# Reading a Nanobody Interface on a Bacterial Four-Helix Bundle

The most distinctive residue of this site is a phenylalanine displayed on the outside of a helix, where a soluble protein more often shows water something polar. Around it lie a tyrosine, several leucines, and a scattering of charged side chains. The target is a four-helix bundle protein from bacteria, and the binder is a nanobody, a single antibody domain that makes contact mainly through three loops, CDR1, CDR2 and CDR3. Every structure and every effect on binding described here was calculated, and none was tested in a laboratory.

Target sequence: MLKDLHERVPKFSKQYKYLLGEKMLGCCAECIVLINQISTERENEKRIVYVSEISINISKLLTYVRVANELHQLGKENAYFFLSEKILDILNQTENWKKFLQKR

Starting nanobody sequence: QVQLVESGGGLVQAGGSLRLSCGASGTVTSLDDMGWYRQASGKQRELVASILSSGSTYYADSVKGRFTISRDNAKNTVYLQMNSLKPEDTAVYYCKAIVFGPGRVYEYWGQGTQVTVSS

Folding the sequences together gives this model.
């Protein structure tokens, strides 16, 4: 995920690089921060909040990728659906994780 | 919830044509981005064609010029017109939709429809 974005963001036009590229990478970084917070959190209710925030950031990431695609900033024609497969797989895993925590 | 249902698959001779349809059932306001994938026996699933809500389309190199994707937003239906079919087009064809809802994104898949092209 982050590796694929690192390859593509530098190829944006300058104006879109700062607007969209930074937002997409920021979503990835925020997810990493949230995962680290979950690893030290003992309260299940707080873990559910953090996992929900991860889901929100992953959904934002796909939204930004879709906008970048519509602005022709991704390069290859299939890049959107390629990235969407990876992003949606992560989102599904995150939602399953949330459901697991909610059973407790 | 949303269920995608494929139809139009079957057995056809090489050089023939088929038209696949994929419709949404259940409670849905709109489908945003839609696509067709295929999976041949023993191989990985691959994207064949896609169409975005904007009307932008994509085709895999192996099907360009032979396949045409289209959509009917009023019916929440996507079509794949497959012309000049070859035996290597034999696969299970799956429909996919991406829906950008309030607060989150959803992905839906159909169960697949078999397309078999005989030589």
């Amino acid at each position: 995920m982050l590796k694929d974005l690192h390859e593509r963001v530098p190829k944006f036009s300058k104006q879109y690089k700062y607007l969209l590229g930074e937002k997409m990478l920021g979503c990835c970084a925020e997810c990493i921060v949230l995962i680290n917070q979950i690893s030290t959190e003992r309260e299940n209710e707080k873990r559910i909040v953090y996992v929900s925030e991860i889901s929100i950031n992953i959904s934002k990431l796909l939204t930004y990728v879709r906008v970048a695609n519509e602005l022709h900033q991704l390069g290859k024609e299939n890049a959107y659906f390629f990235l969407s497969e990876k992003i949606l797989d992560i989102l599904n895993q995150t939602e399953n994780w949330k459901k697991f925590l909610q059973k407790r | 919830q949303v269920q995608l249902v494929e139809s139009g698959g079957g057995l056809v001779q090489a050089g023939g044509s088929l038209r696949l349809s994929c419709g949404a059932s259940g409670t849905v306001t709109s489908l945003d981005d839609m696509g067709w994938y295929r999976q041949a026996s023993g191989k990985q699933r691959e994207l064949v064609a896609s169409i975005l809500s904007s009307g932008s389309t994509y085709y895999a190199d192996s099907v360009k010029g032979r396949f045409t994707i289209s959509r009917d937003n009023a019916k929440n239906t996507v079509y794949l017109q497959m012309n000049s079919l070859k035996p290597e087009d034999t696969a299970v064809y799956y429909c996919k939709a991406i829906v950008f809802g309030p607060g989150r994104v959803y992905e839906y898949w159909g169960q697949g429809t078999q397309v078999t092209v005989s030589s």

Residues are counted straight along each chain, not by an antibody numbering scheme.

## The starting interface

The exposed phenylalanine is the target's Phe81. In the starting model the nanobody covered it with Leu47 from the framework, Ser50 and Leu52 from CDR2, Asp33 from CDR1, and Ile98 from CDR3. Asp33 also formed a salt bridge with the target's Arg66 and a hydrogen bond to its Tyr80. Further along CDR3, Phe100 rested against the target's Leu62, Thr63 and Arg66, Val105 sat by Ser59 and Leu62, and Arg104 paired with Glu95.

## CDR1 and CDR3 across the helices

The first mutant combined methionine 34 to phenylalanine with arginine 104 to asparagine. Met34, in CDR1, made only a light contact with the target's Phe81, while Arg104 held a salt bridge with its Glu95. The pair was predicted to be harmful, and the working design stayed as it was. The model could not place this mutant reliably, so there are no new contacts to read. One likely factor is that asparagine carries no charge to offer Glu95.

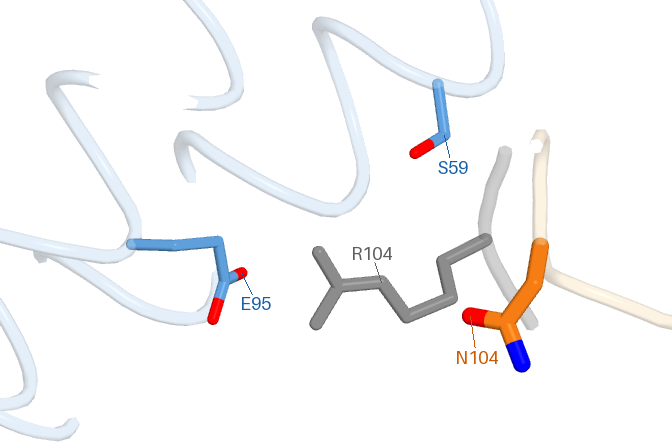
Arginine 104 to asparagine near the target's Ser59 and Glu95, with the old side chain in gray, the new one in orange and the target's residues in blue. Dashes in these pictures mark polar contacts in a single prediction; the text goes by what most predictions agree on, which may be fewer bonds.

The next mutant changed tyrosine 58 to tryptophan and phenylalanine 100 to leucine. Tyr58, in CDR2, lay against the target's Glu77 and Asn78; Phe100 covered Leu62, Thr63 and Arg66. Together the mutations were predicted to be very harmful and were dropped. Again no trustworthy pose emerged. Leucine is smaller than phenylalanine and lacks its aromatic ring, which may have left the Leu62 region poorly covered.

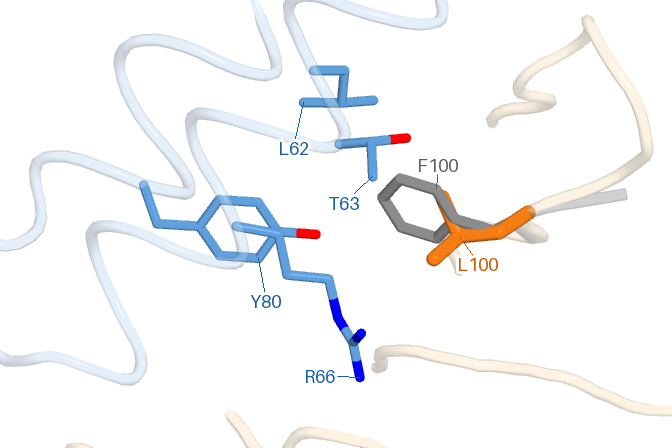
Phenylalanine 100 to leucine, shown with the target's Leu62, Thr63, Arg66 and Tyr80.

Position 100 was revisited with phenylalanine 100 to glutamate, alongside aspartate 32 to leucine. In the working design Asp32, in CDR1, just grazed the target's Arg66, and Phe100 had the contacts already described. This mutant was predicted to be harmful, so neither mutation was kept. Its pose was too uncertain to interpret. A plausible reason is that a charged glutamate is a poor partner for the greasy Leu62, even with Arg66 nearby.

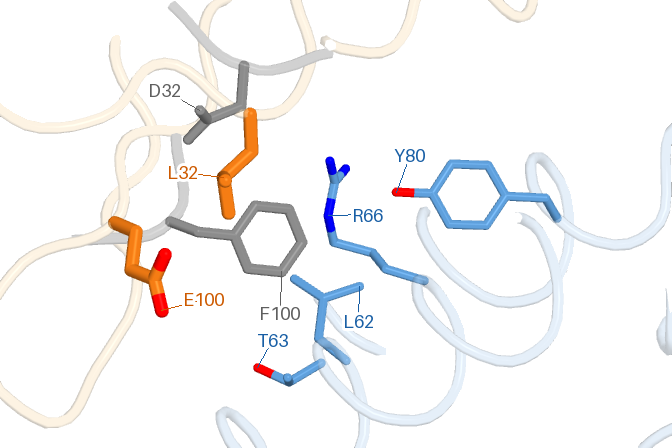
Phenylalanine 100 to glutamate and aspartate 32 to leucine, with the target's Leu62, Thr63, Arg66 and Tyr80.

A triple mutant followed: aspartate 32 to serine, serine 50 to asparagine, and isoleucine 98 to asparagine. Ser50 touched the target's Phe81, and Ile98 sat against both Phe81 and Leu88. The prediction was very harmful, and the working design was again unchanged. With no dependable placement, the three effects cannot be separated. Putting a polar asparagine where isoleucine had faced two hydrophobic residues probably contributed.

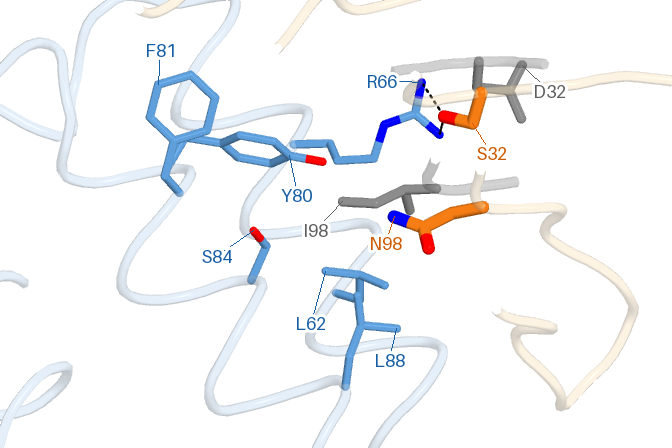
Isoleucine 98 to asparagine and aspartate 32 to serine, with the target's Leu62, Arg66, Tyr80, Phe81, Ser84 and Leu88.

## CDR2 around Phe81

Attention then moved to CDR2, with serine 50 to arginine and tyrosine 58 to phenylalanine, plus valine 28 to isoleucine in CDR1. Ser50 touched Phe81, Tyr58 lay by the target's Glu77 and Asn78, and Val28 had no steady contact. This mutant was predicted to be very helpful, and all three mutations were carried forward.

Arg50 stayed against Phe81 while adding a hydrogen bond to the target's Ser84 and a salt bridge with its Glu85. Phe58 now touched Asn78 and Phe81. The whole pose shifted: the nanobody's Asp32 took over the salt bridge with Arg66 from Asp33, though it also came near the like-charged Glu70 of the target. Opposite charges at Arg50 and Glu85 offer the simplest explanation, but the three mutations were not tested apart.

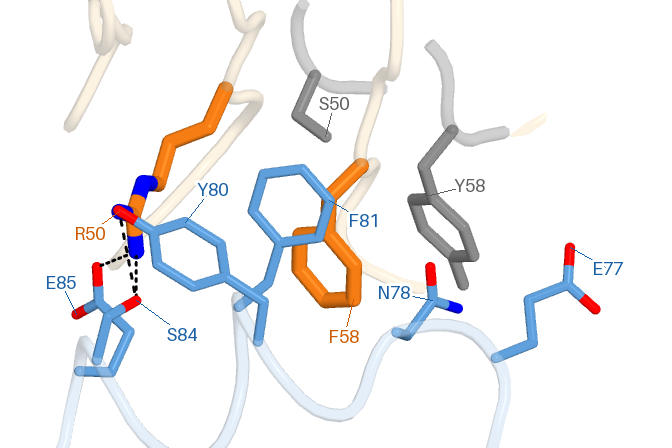
Serine 50 to arginine and tyrosine 58 to phenylalanine, with the target's Glu77, Asn78, Tyr80, Phe81, Ser84 and Glu85.

On this new working design, leucine 52 was mutated to isoleucine and isoleucine 98 to threonine. Leu52 covered the target's Tyr80 and Phe81; after the shift, Ile98 rested on Leu88 alone. The combination was predicted to be harmful and was set aside. Both new side chains kept the same neighbors, though the nanobody's Glu107 lost a hydrogen bond to the target's Asn92. Threonine is more polar than isoleucine, which may suit Leu88 less well, but the contacts give no clear account.

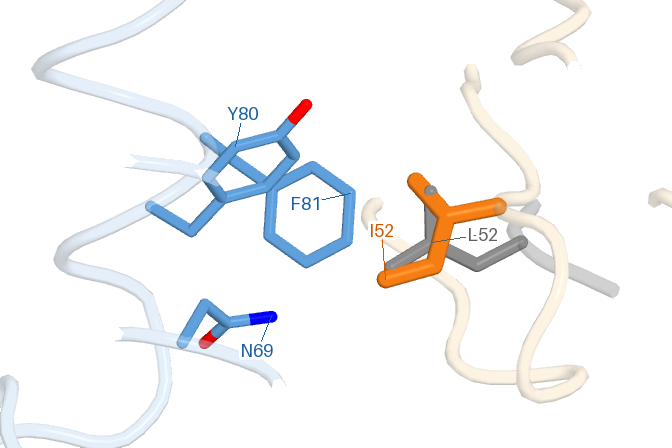
Leucine 52 to isoleucine beside the target's Asn69, Tyr80 and Phe81.

The following mutant placed tyrosine at two positions: aspartate 33 to tyrosine and arginine 50 to tyrosine. Asp33 hydrogen-bonded to the target's Tyr80, while Arg50 engaged Phe81, Ser84 and Glu85. It was predicted to be very harmful, and both original residues remained. The model settled on no credible pose. Tyrosine can offer an aromatic ring to Phe81, but it lacks the positive charge that had answered Glu85, a probable part of the loss.

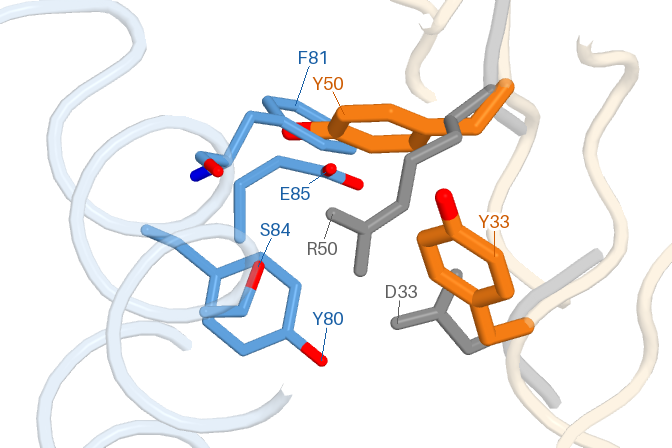
Arginine 50 to tyrosine and aspartate 33 to tyrosine, laid onto the earlier design's pose, with the target's Tyr80, Phe81, Ser84 and Glu85.

## CDR1 and CDR3 around Arg66

Here aspartate 32 was mutated to glutamate and phenylalanine 100 to leucine. Asp32 now held a salt bridge with the target's Arg66, close to Glu70, while Phe100 covered Leu62, Thr63 and Arg66. The outcome was predicted to be very harmful, so the working design kept both residues. Glu32 retained the salt bridge but not the closer packing against Arg66. Leu100 still reached Leu62 and Arg66 but lost Thr63, as might be expected of a smaller side chain. A new salt bridge between the nanobody's Lys96 and the target's Glu85 did not rescue the mutant.

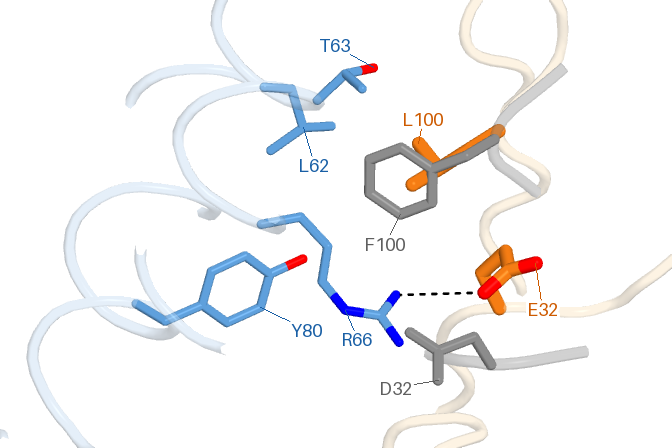
Phenylalanine 100 to leucine and aspartate 32 to glutamate, with the target's Leu62, Thr63, Arg66 and Tyr80.

A bulkier replacement came next: aspartate 32 to tryptophan, together with phenylalanine 100 to leucine and glutamate 107 to threonine. Glu107, in CDR3, touched the target's Leu88 and hydrogen-bonded to Asn92. The trio was predicted to be very harmful and went no further. Trp32 spread over Leu62, Thr63 and Arg66, the very residues Phe100 had covered, while Leu100 lost all steady contact. Thr107 only brushed Leu88. The large tryptophan seems to have replaced existing contacts, not added to them.

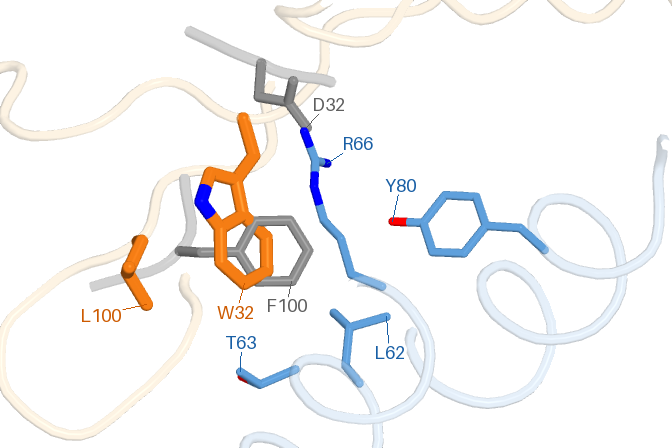
Aspartate 32 to tryptophan and phenylalanine 100 to leucine, with the target's Leu62, Thr63, Arg66 and Tyr80.

## CDR2 facing Glu85 and Tyr80

Another triple mutant joined arginine 50 to serine, serine 56 to threonine, and glutamate 107 to glutamine. Arg50 still engaged Phe81, Ser84 and Glu85; Ser56 lightly met Phe81; and Glu107 had Leu88 and Asn92. This was predicted to be harmful, and the working design held. Ser50 kept only Phe81, Thr56 gained a firmer contact there, and Gln107 preserved both of its predecessor's contacts. The salt bridge to Arg66 passed from Asp32 back to Asp33. Loss of the positive charge facing Glu85 is the likeliest weakness.

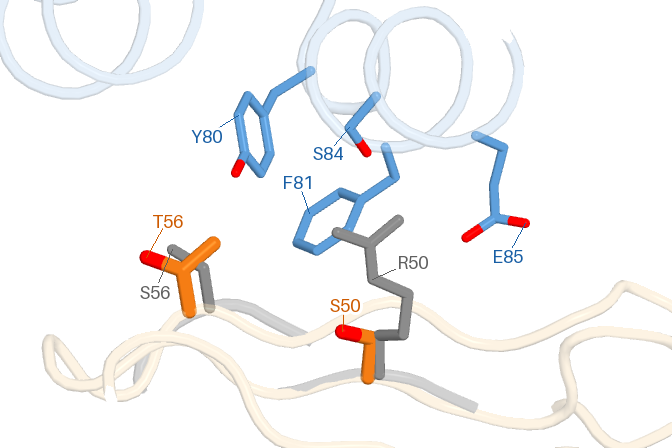
Arginine 50 to serine and serine 56 to threonine, with the target's Tyr80, Phe81, Ser84 and Glu85.

Two CDR2 positions then returned to their starting residues: arginine 50 to serine and phenylalanine 58 to tyrosine. Phe58 had been touching the target's Asn78 and Phe81. The reversal was predicted to be very harmful and was not adopted. Ser50 kept Phe81 but lost Ser84 and Glu85, and Tyr58 went back to Glu77 and Asn78. Losing arginine's charge again fits the result, though the share due to position 58 is unknown.

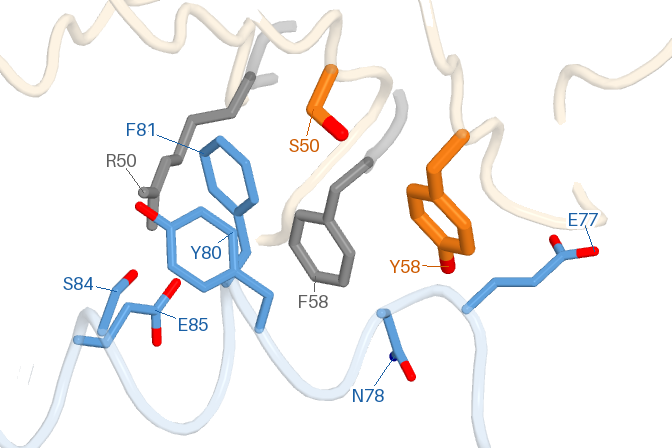
Arginine 50 to serine and phenylalanine 58 to tyrosine, with the target's Glu77, Asn78, Tyr80, Phe81, Ser84 and Glu85.

The next pair was leucine 52 to tyrosine and glutamate 107 to leucine. Leu52 covered Tyr80 and Phe81, and Glu107 had its contacts with Leu88 and Asn92. The mutant was predicted to be harmful, leaving the working design in place. Tyr52 gained a hydrogen bond to the target's Glu70 and touched Arg66 and Tyr80, but it left Phe81. Leu107 gained Leu91 at the cost of the bond to Asn92. Elsewhere, Arg104's salt bridge and Val105's backbone hydrogen bond disappeared. The larger, more polar tyrosine may simply fit this spot less well than leucine.

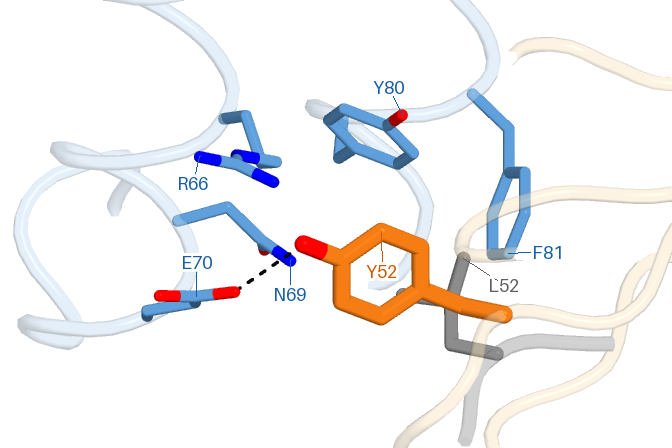
Leucine 52 to tyrosine, with the target's Arg66, Asn69, Glu70, Tyr80 and Phe81.

## CDR3 along Ser59 and Glu95

Aspartate 32 to glutamine was now paired with valine 105 to asparagine. Asp32 had its salt bridge with Arg66, while Val105 touched Ser59 and Leu62 and gave a backbone hydrogen bond to Ser59. Together they were predicted to be very harmful and were discarded. Asn105 kept the backbone bond and added side-chain hydrogen bonds to Ser59 and Thr63, yet it lost valine's packing. Gln32 only grazed Arg66 and Glu70. Glutamine's lack of charge probably mattered, since it cannot form a salt bridge with Arg66.

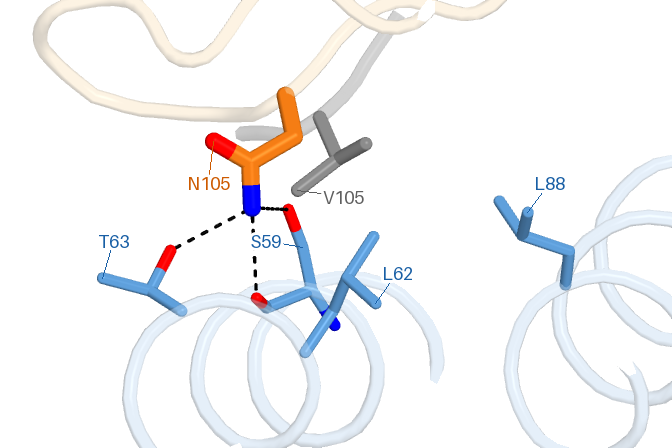
Valine 105 to asparagine, with the target's Ser59, Leu62, Thr63 and Leu88.

Further along the loop, arginine 104 was mutated to tyrosine and glutamate 107 to glutamine. Arg104 paired with the target's Glu95 but sat near its like-charged Lys98; Glu107 still had Leu88 and Asn92. This mutant was predicted to be helpful, and both mutations joined the working design. Tyr104 met Ser55 and kept a hydrogen bond to Glu95, while Gln107 preserved the earlier contacts. Relief from the repulsion between Arg104 and Lys98 is a reasonable inference, though the two mutations were not separated.

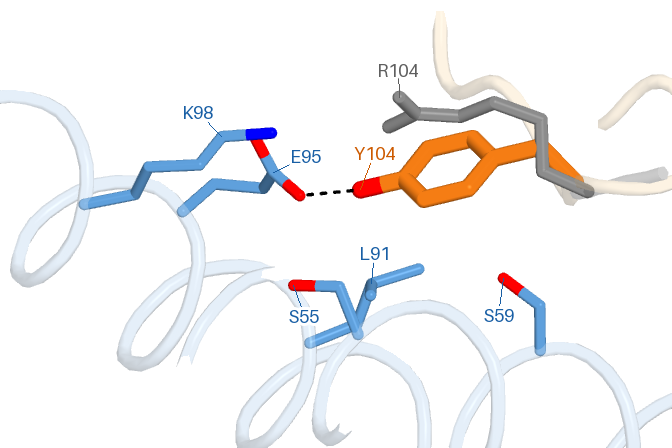
Arginine 104 to tyrosine, with the target's Ser55, Ser59, Leu91, Glu95 and Lys98.

## The loop edges and position 50

Two lightly engaged positions came next, with threonine 57 to glycine in CDR2 and glycine 103 to threonine in CDR3. Thr57 skimmed Asn78 and Phe81, and Gly103 skimmed Ser59. The pair was predicted to be helpful, and both mutations were retained. Gly57 made the same light contacts, and Thr103 added only a slight touch on the target's Ile56. Asp32 lost some packing against Arg66. These contacts do not explain the gain.

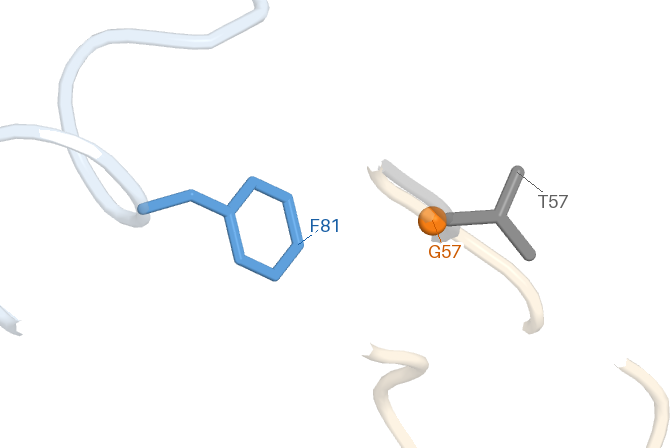
Threonine 57 to glycine beside the target's Phe81.

Arginine 50 to phenylalanine was then combined with threonine 103 to glutamine. Arg50 still engaged Phe81, Ser84 and Glu85, and Thr103 lightly met Ile56 and Ser59. The prediction was very harmful, so the working design kept Arg50 and Thr103. Phe50 merely brushed Tyr80, and Leu52 lost its contact with Phe81. Gln103 behaved much like threonine. An uncharged ring cannot replace arginine's salt bridge with Glu85, which may explain much of the loss.

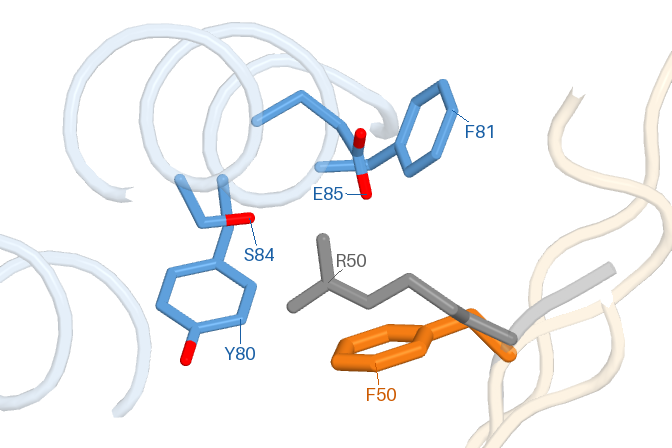
Arginine 50 to phenylalanine, with the target's Tyr80, Phe81, Ser84 and Glu85.

## The complete interface

The best design overall was therefore the one carrying Ile28, Arg50, Gly57, Phe58, Thr103, Tyr104 and Gln107. It was predicted to be a large improvement on the starting nanobody.

Final nanobody sequence: QVQLVESGGGLVQAGGSLRLSCGASGTITSLDDMGWYRQASGKQRELVARILSSGSGFYADSVKGRFTISRDNAKNTVYLQMNSLKPEDTAVYYCKAIVFGPTYVYQYWGQGTQVTVSS

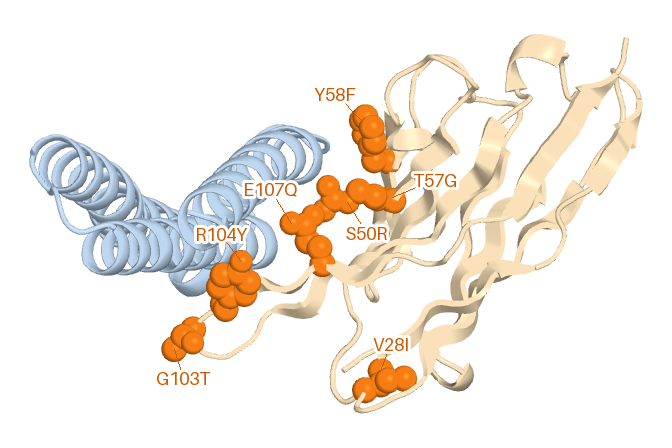
The whole final complex, with the target in pale blue, the nanobody in pale orange, and the side chains that differ from the start as orange spheres.

## What this target wants from a binder

The predictions favor a binder that covers Phe81 while answering the charges around it. Position 50 is the clearest case: arginine can touch Phe81 and pair with Glu85, whereas the serine, tyrosine and phenylalanine put in its place all appeared in harmful mutants. Next to it, leucine at 52 and phenylalanine at 58 suit the hydrophobic surface.

Around Arg66, the predictions favor a compact acid at 32 and phenylalanine at 100. Leucine at 100 failed with several different partners, and glutamate fared no better. At 98 and 105, isoleucine and valine were favored over the more polar residues tried. Near Glu95, tyrosine at 104 keeps a hydrogen bond without bringing a positive charge close to Lys98. Glutamine at 107 keeps contact with Leu88 and Asn92, though it appeared in both a helpful and a harmful mutant.

What to avoid, then, is giving up the positive charge facing Glu85, shrinking the aromatic group over Leu62, or trading a hydrophobic contact for a new hydrogen bond on the assumption that it will pay. Because every mutant combined mutations, these remain leanings, not proven rules for single positions.